Antibody Fv variants against GldC

The target is the gliding motility protein GldC, from Bacteria; the sequence used may be one domain of it.

Target sequence: MKQSEIKFTVSLDEEKVPVKLEWEASDSGMEGTKVCNATLLTIWDPNENTTLRIDLWTKDMLVDDMKRFFYENFFTLADTYQRATNDVELSSEIKKFATEFGKKAGILESTKL

Starting design, heavy chain (HC) and light chain (LC), each numbered sequentially from its own first residue: VH: EVQLQQSGPELVKPGASVKMSCKASGYLLLFQDLHWVKQKPGQGLEWIGYIFLLDGDTKYNEKFKGKATLTSDKSSSTAYMELSSLTSEDSAVYYCARFGLKSYWGQGTLVTVSA VL: DIVMTQSPATLSVTPGDRVSLSCRASQSIYVSLHWYRQKSHESPRLLIKYAAQLDSGIPSRFSGSGSGSDFTLSINSVEPEDVGVYYCQNYNQYPFTFGSGTKLEIK

Predicted complex (target, then binder):
Amino acid sequence: MKQSEIKFTVSLDEEKVPVKLEWEASDSGMEGTKVCNATLLTIWDPNENTTLRIDLWTKDMLVDDMKRFFYENFFTLADTYQRATNDVELSSEIKKFATEFGKKAGILESTKL
Amino acid sequence: EVQLQQSGPELVKPGASVKMSCKASGYLLLFQDLHWVKQKPGQGLEWIGYIFLLDGDTKYNEKFKGKATLTSDKSSSTAYMELSSLTSEDSAVYYCARFGLKSYWGQGTLVTVSA
Amino acid sequence: DIVMTQSPATLSVTPGDRVSLSCRASQSIYVSLHWYRQKSHESPRLLIKYAAQLDSGIPSRFSGSGSGSDFTLSINSVEPEDVGVYYCQNYNQYPFTFGSGTKLEIK
């Protein structure tokens, strides 16, 4: 059995607010730690049959970056959903919504003008 | 900047096999699909399949099942494609690529099948 | 498999012309349509993702429109460096099929 680790380190200020988020993955070709401003960790707990979430972002995560982060996440979640379930139709509906999200959030502006 | 570096050209005989590589220069592609595409000389693009580098998960275009085999080595950020039972119809440039919101293409590996 | 039909096969233009390239999918692919340009002896380059989103670094003279099964790539003022073959790609479902391409040439 081979083991790999993914580690997140959260630096907090005096008020317990995240100010720095770092991550690394062993055995991956990745060298050293990398800084990031946001992560959404979702965990399926098989004992409770439920999803657990750890949502972290730092003071440096701008509102517009958060909007773009969610926009991109919808497309990526759709791809993962299709890969895991082979449900093309629902995956496509998620992407359709993601496009509308991008328009309404001000990310996709060229066609609505 | 992320780059995809592919192995050099191959000249092979009918009936043989060939294995080519695609190495990612950065860590980001470990957490994403890597796709393979065929392009015959002067012709269009054909999707072969993907491999997810981190866990080795694969999906193939049915047309290429039995022809192409995709594998990966996550510690070196390298994907491989092996083509078996080569015929002249397999003579092409083969690309590895990342699709989606960010796109990266390797430079291609030329395979020439000649008797 | 979703068949992607591009037209015209070849488009010969003069610099400064406005051009439109057509791509039709054999069934709805919603907005999951990518456009690539391949210059001679080069790998394809993503131009437009998800039907209408310009990729980073792509000039604003390029635009994309459409959804469902009918898509258009437009260049509002063609420049000499735009010569190449343009491919559309179904990115909605496996297999991720490509169109046969439109070759853009300068007269």

Every structure and every outcome below is computed, not measured; no experiment has yet tested any of these effects.

The first variant carries three mutations to the starting design, which serves as the parent: HC Y to R at position 27, LC Y to W at position 50 and LC N to Q at position 92. In the parent, HC Y27 in CDR-H1 lies against the target's W23, M30 and K34, LC Y50 in CDR-L2 against F75, and LC N92 in CDR-L3 hydrogen-bonds to S92. The variant underperforms the parent in silico by a wide margin. The model settles on no reliable placement, so the new contacts cannot be read. One possible factor is that R27 brings positive charge toward the target's K34, but the three mutations cannot be separated. The parent stays.

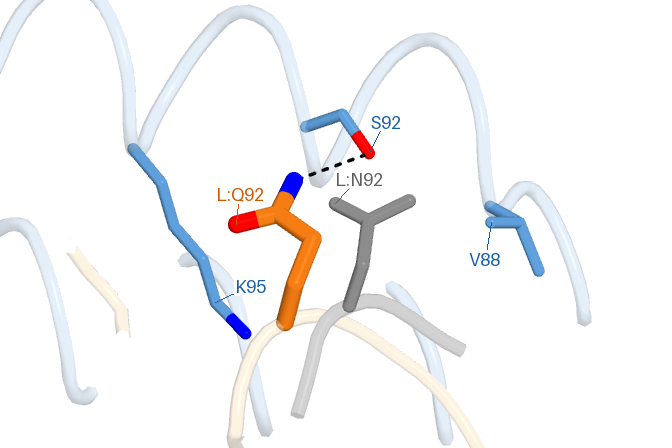
LC N to Q at position 92, old side chain gray and new one orange, with the target's V88, S92 and K95 in blue. Dashes in these pictures mark polar contacts in a single prediction; the text follows the consensus of the predictions, so the two can differ.

The next variant combines HC L to W at position 30, HC D to N at position 33 and LC Y to S at position 94. HC L30 in CDR-H1 contacts the target's S28, HC D33 in the same loop only grazes R83, and LC Y94 in CDR-L3 rests on Q82. In silico, this variant performs level with the parent, which is kept. W30 now covers D27 and S28 and its side chain hydrogen-bonds to the backbone of S28, while N33 and S94 make only slight contact with R83 and Q82. Perhaps the larger contact from W30 offsets what the small S94 gives up; the set does not show this directly.

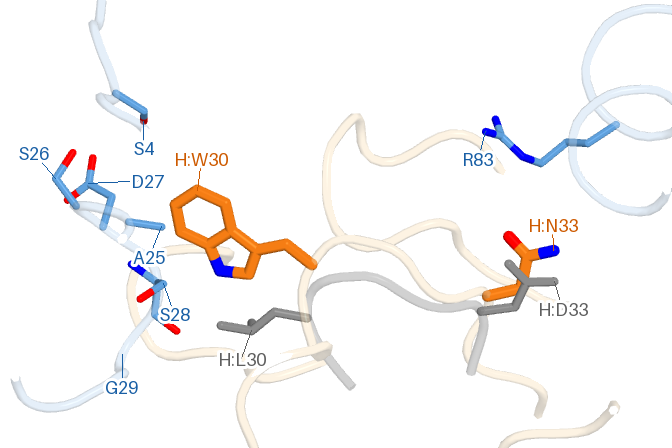
HC L to W at position 30 and HC D to N at position 33, with the target's S4, A25, S26, D27, S28, G29 and R83.

Three mutations again: HC D to E at position 55, LC Y to R at position 30 and LC Q to M at position 53. HC D55 in CDR-H2 has no lasting contact with the target. LC Y30 in CDR-L1 sits against S92, and LC Q53 in CDR-L2 hydrogen-bonds to Y71 and touches L108. The variant falls far below the parent in silico, and its modelled pose is too uncertain to show what the new residues do. M cannot replace the hydrogen bond of the Q side chain, which may contribute, though the blame cannot be assigned to one mutation. The parent is unchanged.

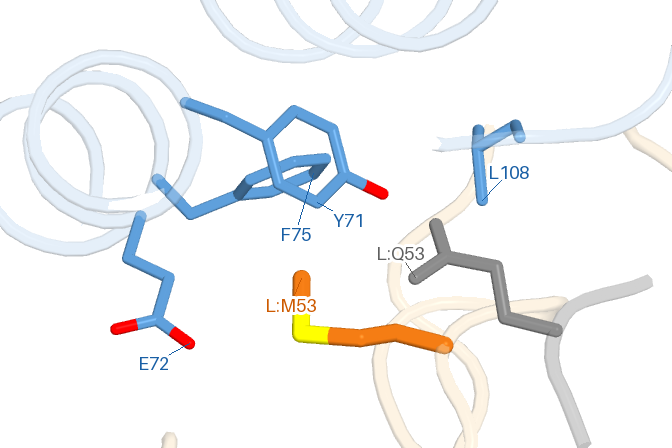
LC Q to M at position 53, with the target's Y71, E72, F75 and L108.

A single mutation follows, HC F to W at position 31. In the parent this CDR-H1 residue lies against W23, on a strand of the target. The variant neither outperforms nor underperforms the parent in silico, and the mutation is not carried forward. W31 is modelled against the target's I6 instead of W23. One nonpolar contact seems to have been exchanged for another, which would fit the flat result.

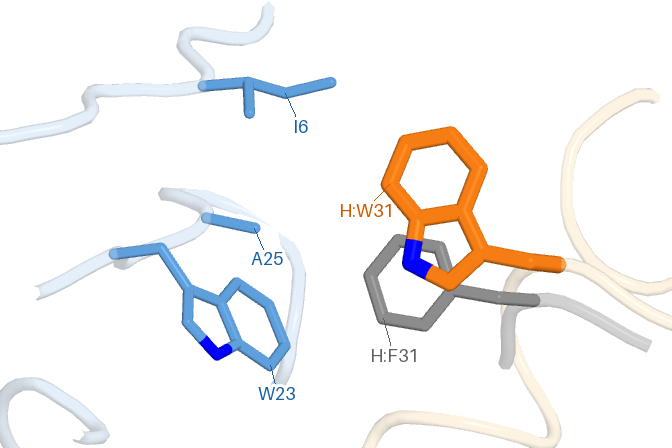
HC F to W at position 31, with the target's I6, W23 and A25.

Here the parent takes HC F to S at position 52, HC L to I at position 101 and LC S to R at position 32. HC F52 in CDR-H2 has only slight contact with the target's R83. HC L101 in CDR-H3 is more engaged, lying against E72 and F75 on a helix, and LC S32 in CDR-L1 comes just within reach of K95. In silico the variant underperforms heavily, and without a dependable pose the replacements cannot be followed. R32 would place a positive charge near the positive K95, a plausible source of repulsion, but any of the three could be responsible. The parent remains the starting design.

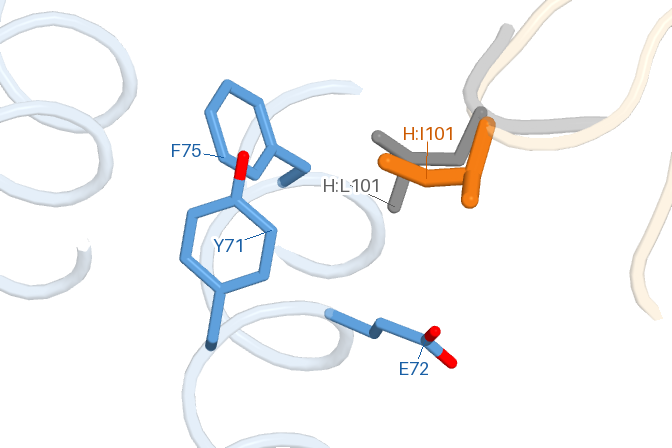
HC L to I at position 101, the variant laid onto the earlier design's pose, with the target's Y71, E72 and F75.

The mutation HC K to S at position 59 is tried alone. K59, in CDR-H2, makes slight contact with the target's N86. Variant and parent come out about equal in silico, so the parent is retained. S59 has no steady contact. Elsewhere, HC D33 now forms a salt bridge with R83, and HC K74, a framework residue, touches D27. K59 probably had little to lose, given how lightly it touched the target.

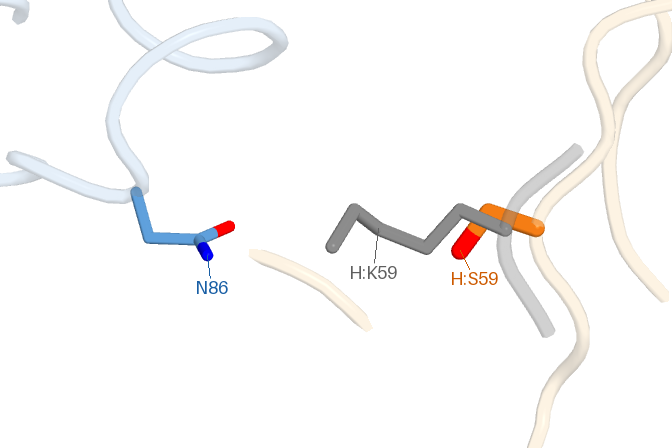
HC K to S at position 59, with the target's N86.

LC V to I at position 31 is another single mutation. V31, in CDR-L1, only skims K95 and T99 on a target helix. This variant outperforms the parent in silico, and it becomes the new parent, with I31 carried into everything that follows. I31 rests more firmly on T99, and HC K74 again touches D27. The likely reason is size: I is slightly larger than V and just as nonpolar, so it can fill more of the space beside the helix.

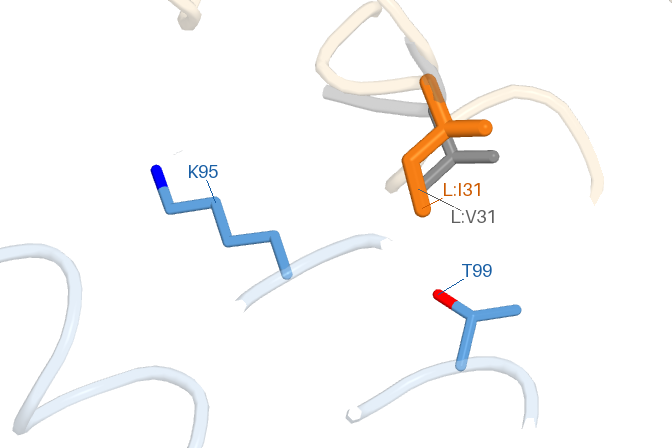
LC V to I at position 31, with the target's K95 and T99.

With I31 in place, LC Y to T at position 50 is tested by itself. In this parent, Y50 in CDR-L2 contacts both F75 and K95 of the target. The variant plainly underperforms in silico, and Y50 is kept. T50 reaches only Y71, and lightly. T is small and has no aromatic ring, so the loss of the broad contact with F75 and K95 is the probable cause.

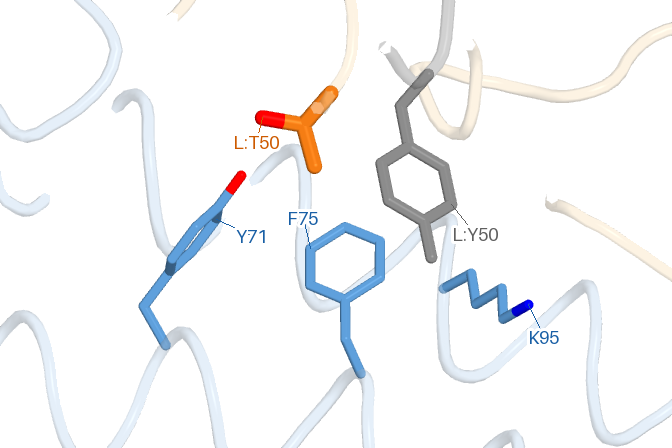
LC Y to T at position 50, with the target's Y71, F75 and K95.

The same loop receives LC A to E at position 52. A52 has no steady contact with the target. The prediction shows no real difference from the parent, which stays as it is. Yet E52 forms a salt bridge with K103, HC K102 forms one with E72, and LC I31 now touches K95. Opposite charges explain why E52 pairs with K103; the contacts do not explain why these additions bring no predicted gain.

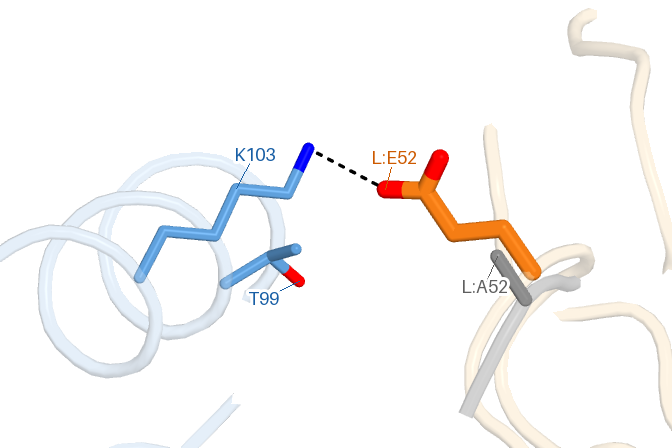
LC A to E at position 52, with the target's T99 and K103.

Next comes HC D to E at position 33, in CDR-H1, where D33 of the current parent forms a salt bridge with the target's R83. The variant matches the parent in silico and is not adopted. E33 makes the same salt bridge. Both side chains are acidic, and keeping the charge is probably what keeps the contact.

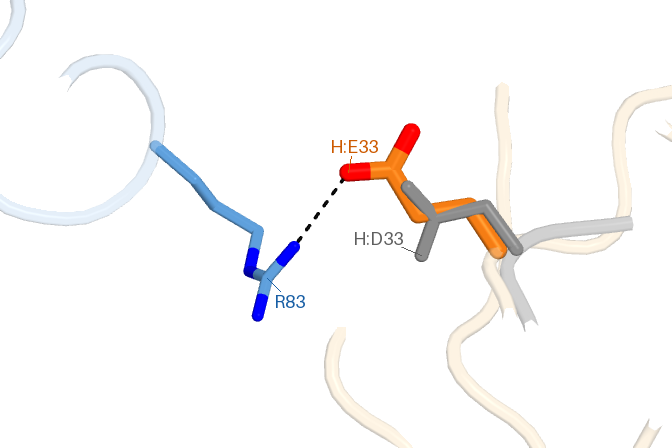
HC D to E at position 33, with the target's R83.

HC K to R at position 102 is a similar exchange, this time between basic residues. K102, in CDR-H3, makes slight contact with the acidic E72. There is no meaningful change in silico, so K102 stays in the parent. R102 touches E72 just as lightly. The positive charge is preserved, which may be why so little changes.

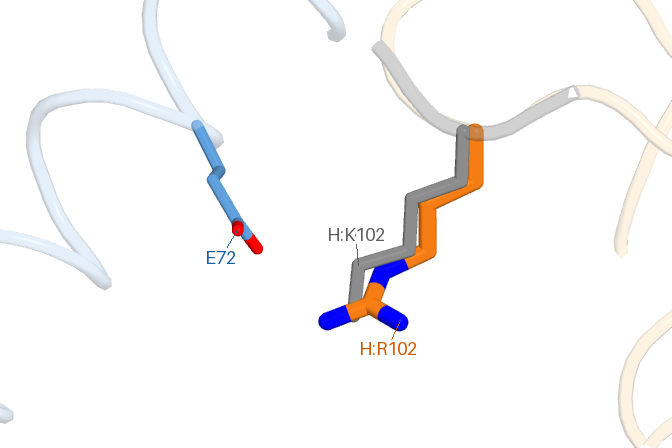
HC K to R at position 102, with the target's E72.

Three light-chain mutations are now combined: LC Y to V at position 50, LC Q to M at position 53 and LC Q to Y at position 93. Y50 contacts the target's F75 and K95, Q53 hydrogen-bonds to Y71 and touches L108, and Q93 in CDR-L3 rests on V88. The variant is far worse than the parent in silico, and no trustworthy pose emerges for the new side chains. V50 removes an aromatic ring, as T50 did when tried alone, and this may be part of the problem; the contributions of M53 and Y93 remain unknown. The parent does not change.

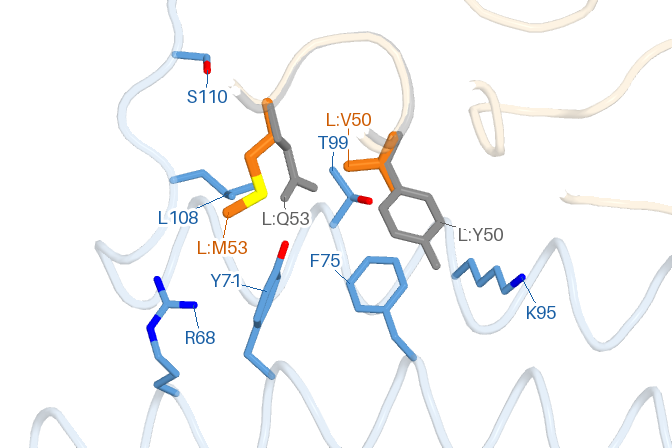
LC Q to M at position 53 and LC Y to V at position 50, the variant laid onto the earlier design's pose, with the target's R68, Y71, F75, K95, T99, L108 and S110.

This variant joins HC L to I at position 30, HC F to W at position 31 and LC A to E at position 52. L30 lies against the target's S28, G29 and M30, F31 against W23, and A52 touches nothing steadily. Taken together, the mutations leave the predicted performance about where it was, and none is carried forward. I30 barely reaches D27, and HC Y27 loses its contact with M30. W31 touches I6, W23 and A25, E52 pairs with K103, and LC I31 gains K95. Gains and losses may simply balance.

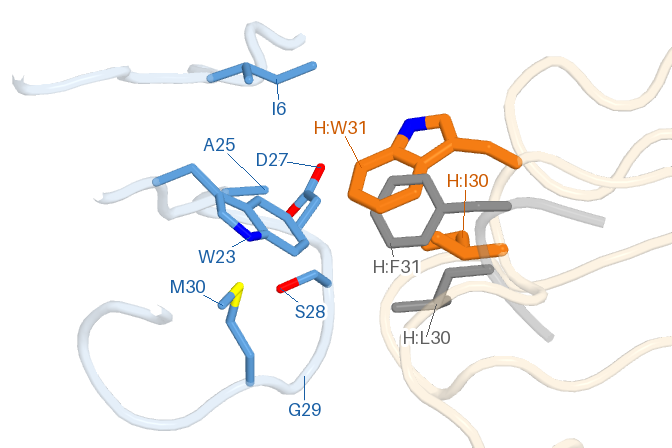
HC F to W at position 31 and HC L to I at position 30, with the target's I6, W23, A25, D27, S28, G29 and M30.

HC Y to D at position 27 is made alone. Y27 contacts the target's W23, M30 and K34. The variant underperforms the parent in silico, a plain loss, and Y27 is retained. D27 of the heavy chain makes no steady contact with the target, HC F31 loses W23, and HC K74 loses the target's own D27. New contacts appear from HC L28 to W23, HC K59 to N86 and LC Y91 to D79, evidently without compensating. D is small and charged, so it cannot replace the aromatic contact Y offers.

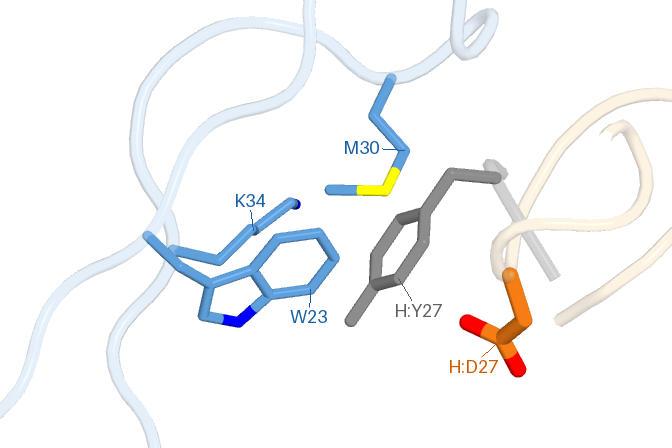
HC Y to D at position 27, with the target's W23, M30 and K34.

At HC position 52, in CDR-H2, F is changed to D. F52 makes only slight contact with the target's R83. In silico this single mutation underperforms the parent by a large margin, and F52 stays. The new D52 forms a salt bridge with R83, as opposite charges would allow, while HC K74 loses its contact with D27. That one lost contact hardly seems enough to account for so large a drop, so the cause is left open.

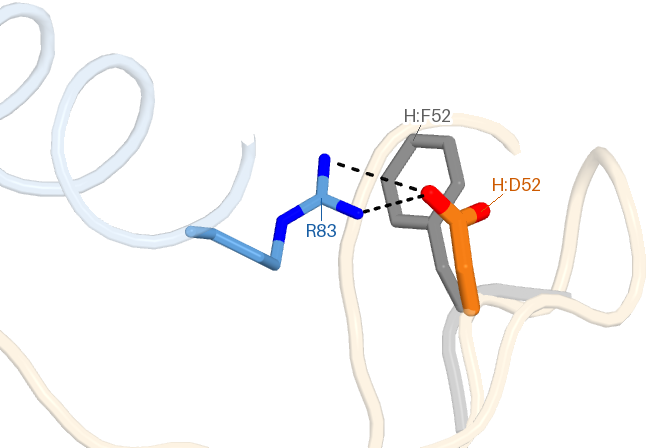
HC F to D at position 52, the old binder laid onto the new pose, with the target's R83.

Another set of three: HC Y to P at position 27, LC Y to E at position 30 and LC Y to F at position 91. HC Y27 contacts W23, M30 and K34, LC Y30 rests on S92, and LC Y91 in CDR-L3 has slight contact with D79 and K95. The variant lands far below the parent in silico, with no pose firm enough to interpret. P27 lacks the aromatic ring of Y, a loss that may matter here as it seemed to with D, but the set does not isolate it. The parent is kept.

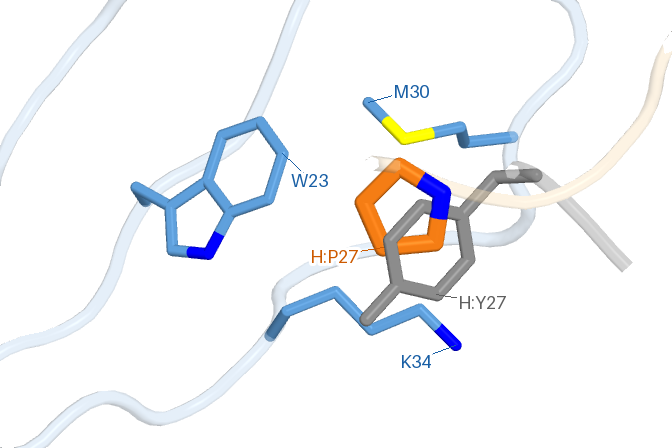
HC Y to P at position 27, with the target's W23, M30 and K34.

The next variant carries HC F to Y at position 52, LC A to E at position 52 and LC N to V at position 92. In the parent, HC F52 barely meets R83 and LC A52 has no steady contact. LC N92 hydrogen-bonds to S92 and, through its backbone, to Q82. This variant outperforms the parent in silico by a wide margin, and all three mutations are carried forward. HC Y52 has no steady contact, and E52 pairs with K103. V92 keeps the backbone hydrogen bond to Q82 but loses the one to S92, as expected of a nonpolar side chain. HC F31 gains M30 and LC Y30 gains V88 and E89, while LC Q93 loses V88. Since E52 alone left performance level, the gain probably depends on HC Y52, LC V92 or the combination; the contacts do not settle which.

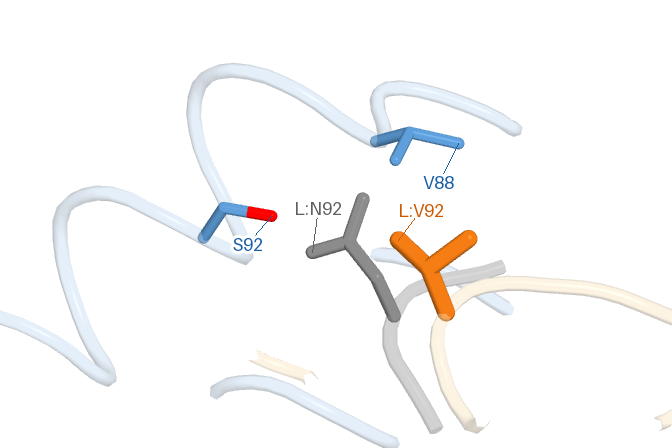
LC N to V at position 92, with the target's V88 and S92.

This last variant is the best design overall, and it is predicted to be far better than the starting design. It differs by four mutations: HC F to Y at position 52, and in LC V to I at position 31, A to E at position 52 and N to V at position 92. Its interface is modelled with moderate confidence.

Final design, heavy and light chains: VH: EVQLQQSGPELVKPGASVKMSCKASGYLLLFQDLHWVKQKPGQGLEWIGYIYLLDGDTKYNEKFKGKATLTSDKSSSTAYMELSSLTSEDSAVYYCARFGLKSYWGQGTLVTVSA VL: DIVMTQSPATLSVTPGDRVSLSCRASQSIYISLHWYRQKSHESPRLLIKYAEQLDSGIPSRFSGSGSGSDFTLSINSVEPEDVGVYYCQNYVQYPFTFGSGTKLEIK

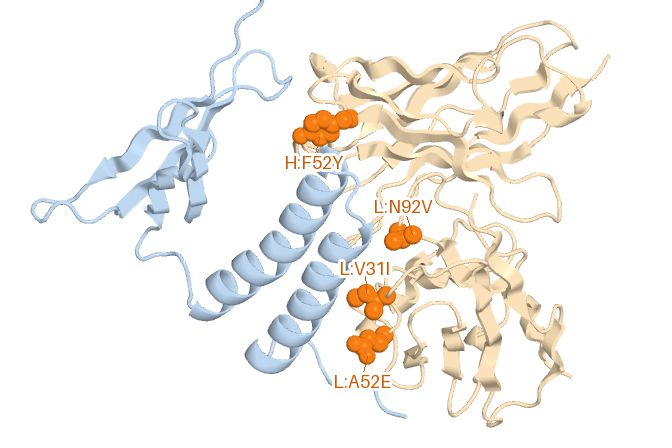
The whole final complex, target pale blue and binder pale orange, with the side chains that differ from the start as orange spheres.

The predictions favor a binder that meets this target with aromatic and nonpolar side chains, supported by charges at the edges. The clearest cases are the positions tested alone. HC position 27 wants Y, against W23, M30 and K34: D is worse, and the sets containing R or P fare badly. LC position 50 wants Y, against F75 and K95: T is worse, and the sets with V or W also fail, though W keeps an aromatic ring and its own effect is unknown. LC position 31 favors I over V, beside K95 and T99.

HC position 52 should avoid D, even though D reaches R83; a new salt bridge does not guarantee a better prediction. Y is acceptable there within the best design, and S appears only in a failed set. At LC position 92, V belongs to the best combination and Q to a poor one, so the preference for V is suggestive only.

Other positions look more tolerant. HC position 31 accepts F or W, both nonpolar and aromatic. HC position 33 can be D or E opposite R83, and N is tolerated in a set. HC position 102 can be K or R near E72, and LC E52 suits K103 without showing a benefit by itself. LC Q53 is best kept for its hydrogen bonds, since both sets with M do poorly, and HC L101 for its contacts with Y71, E72 and F75, although neither has been tested alone.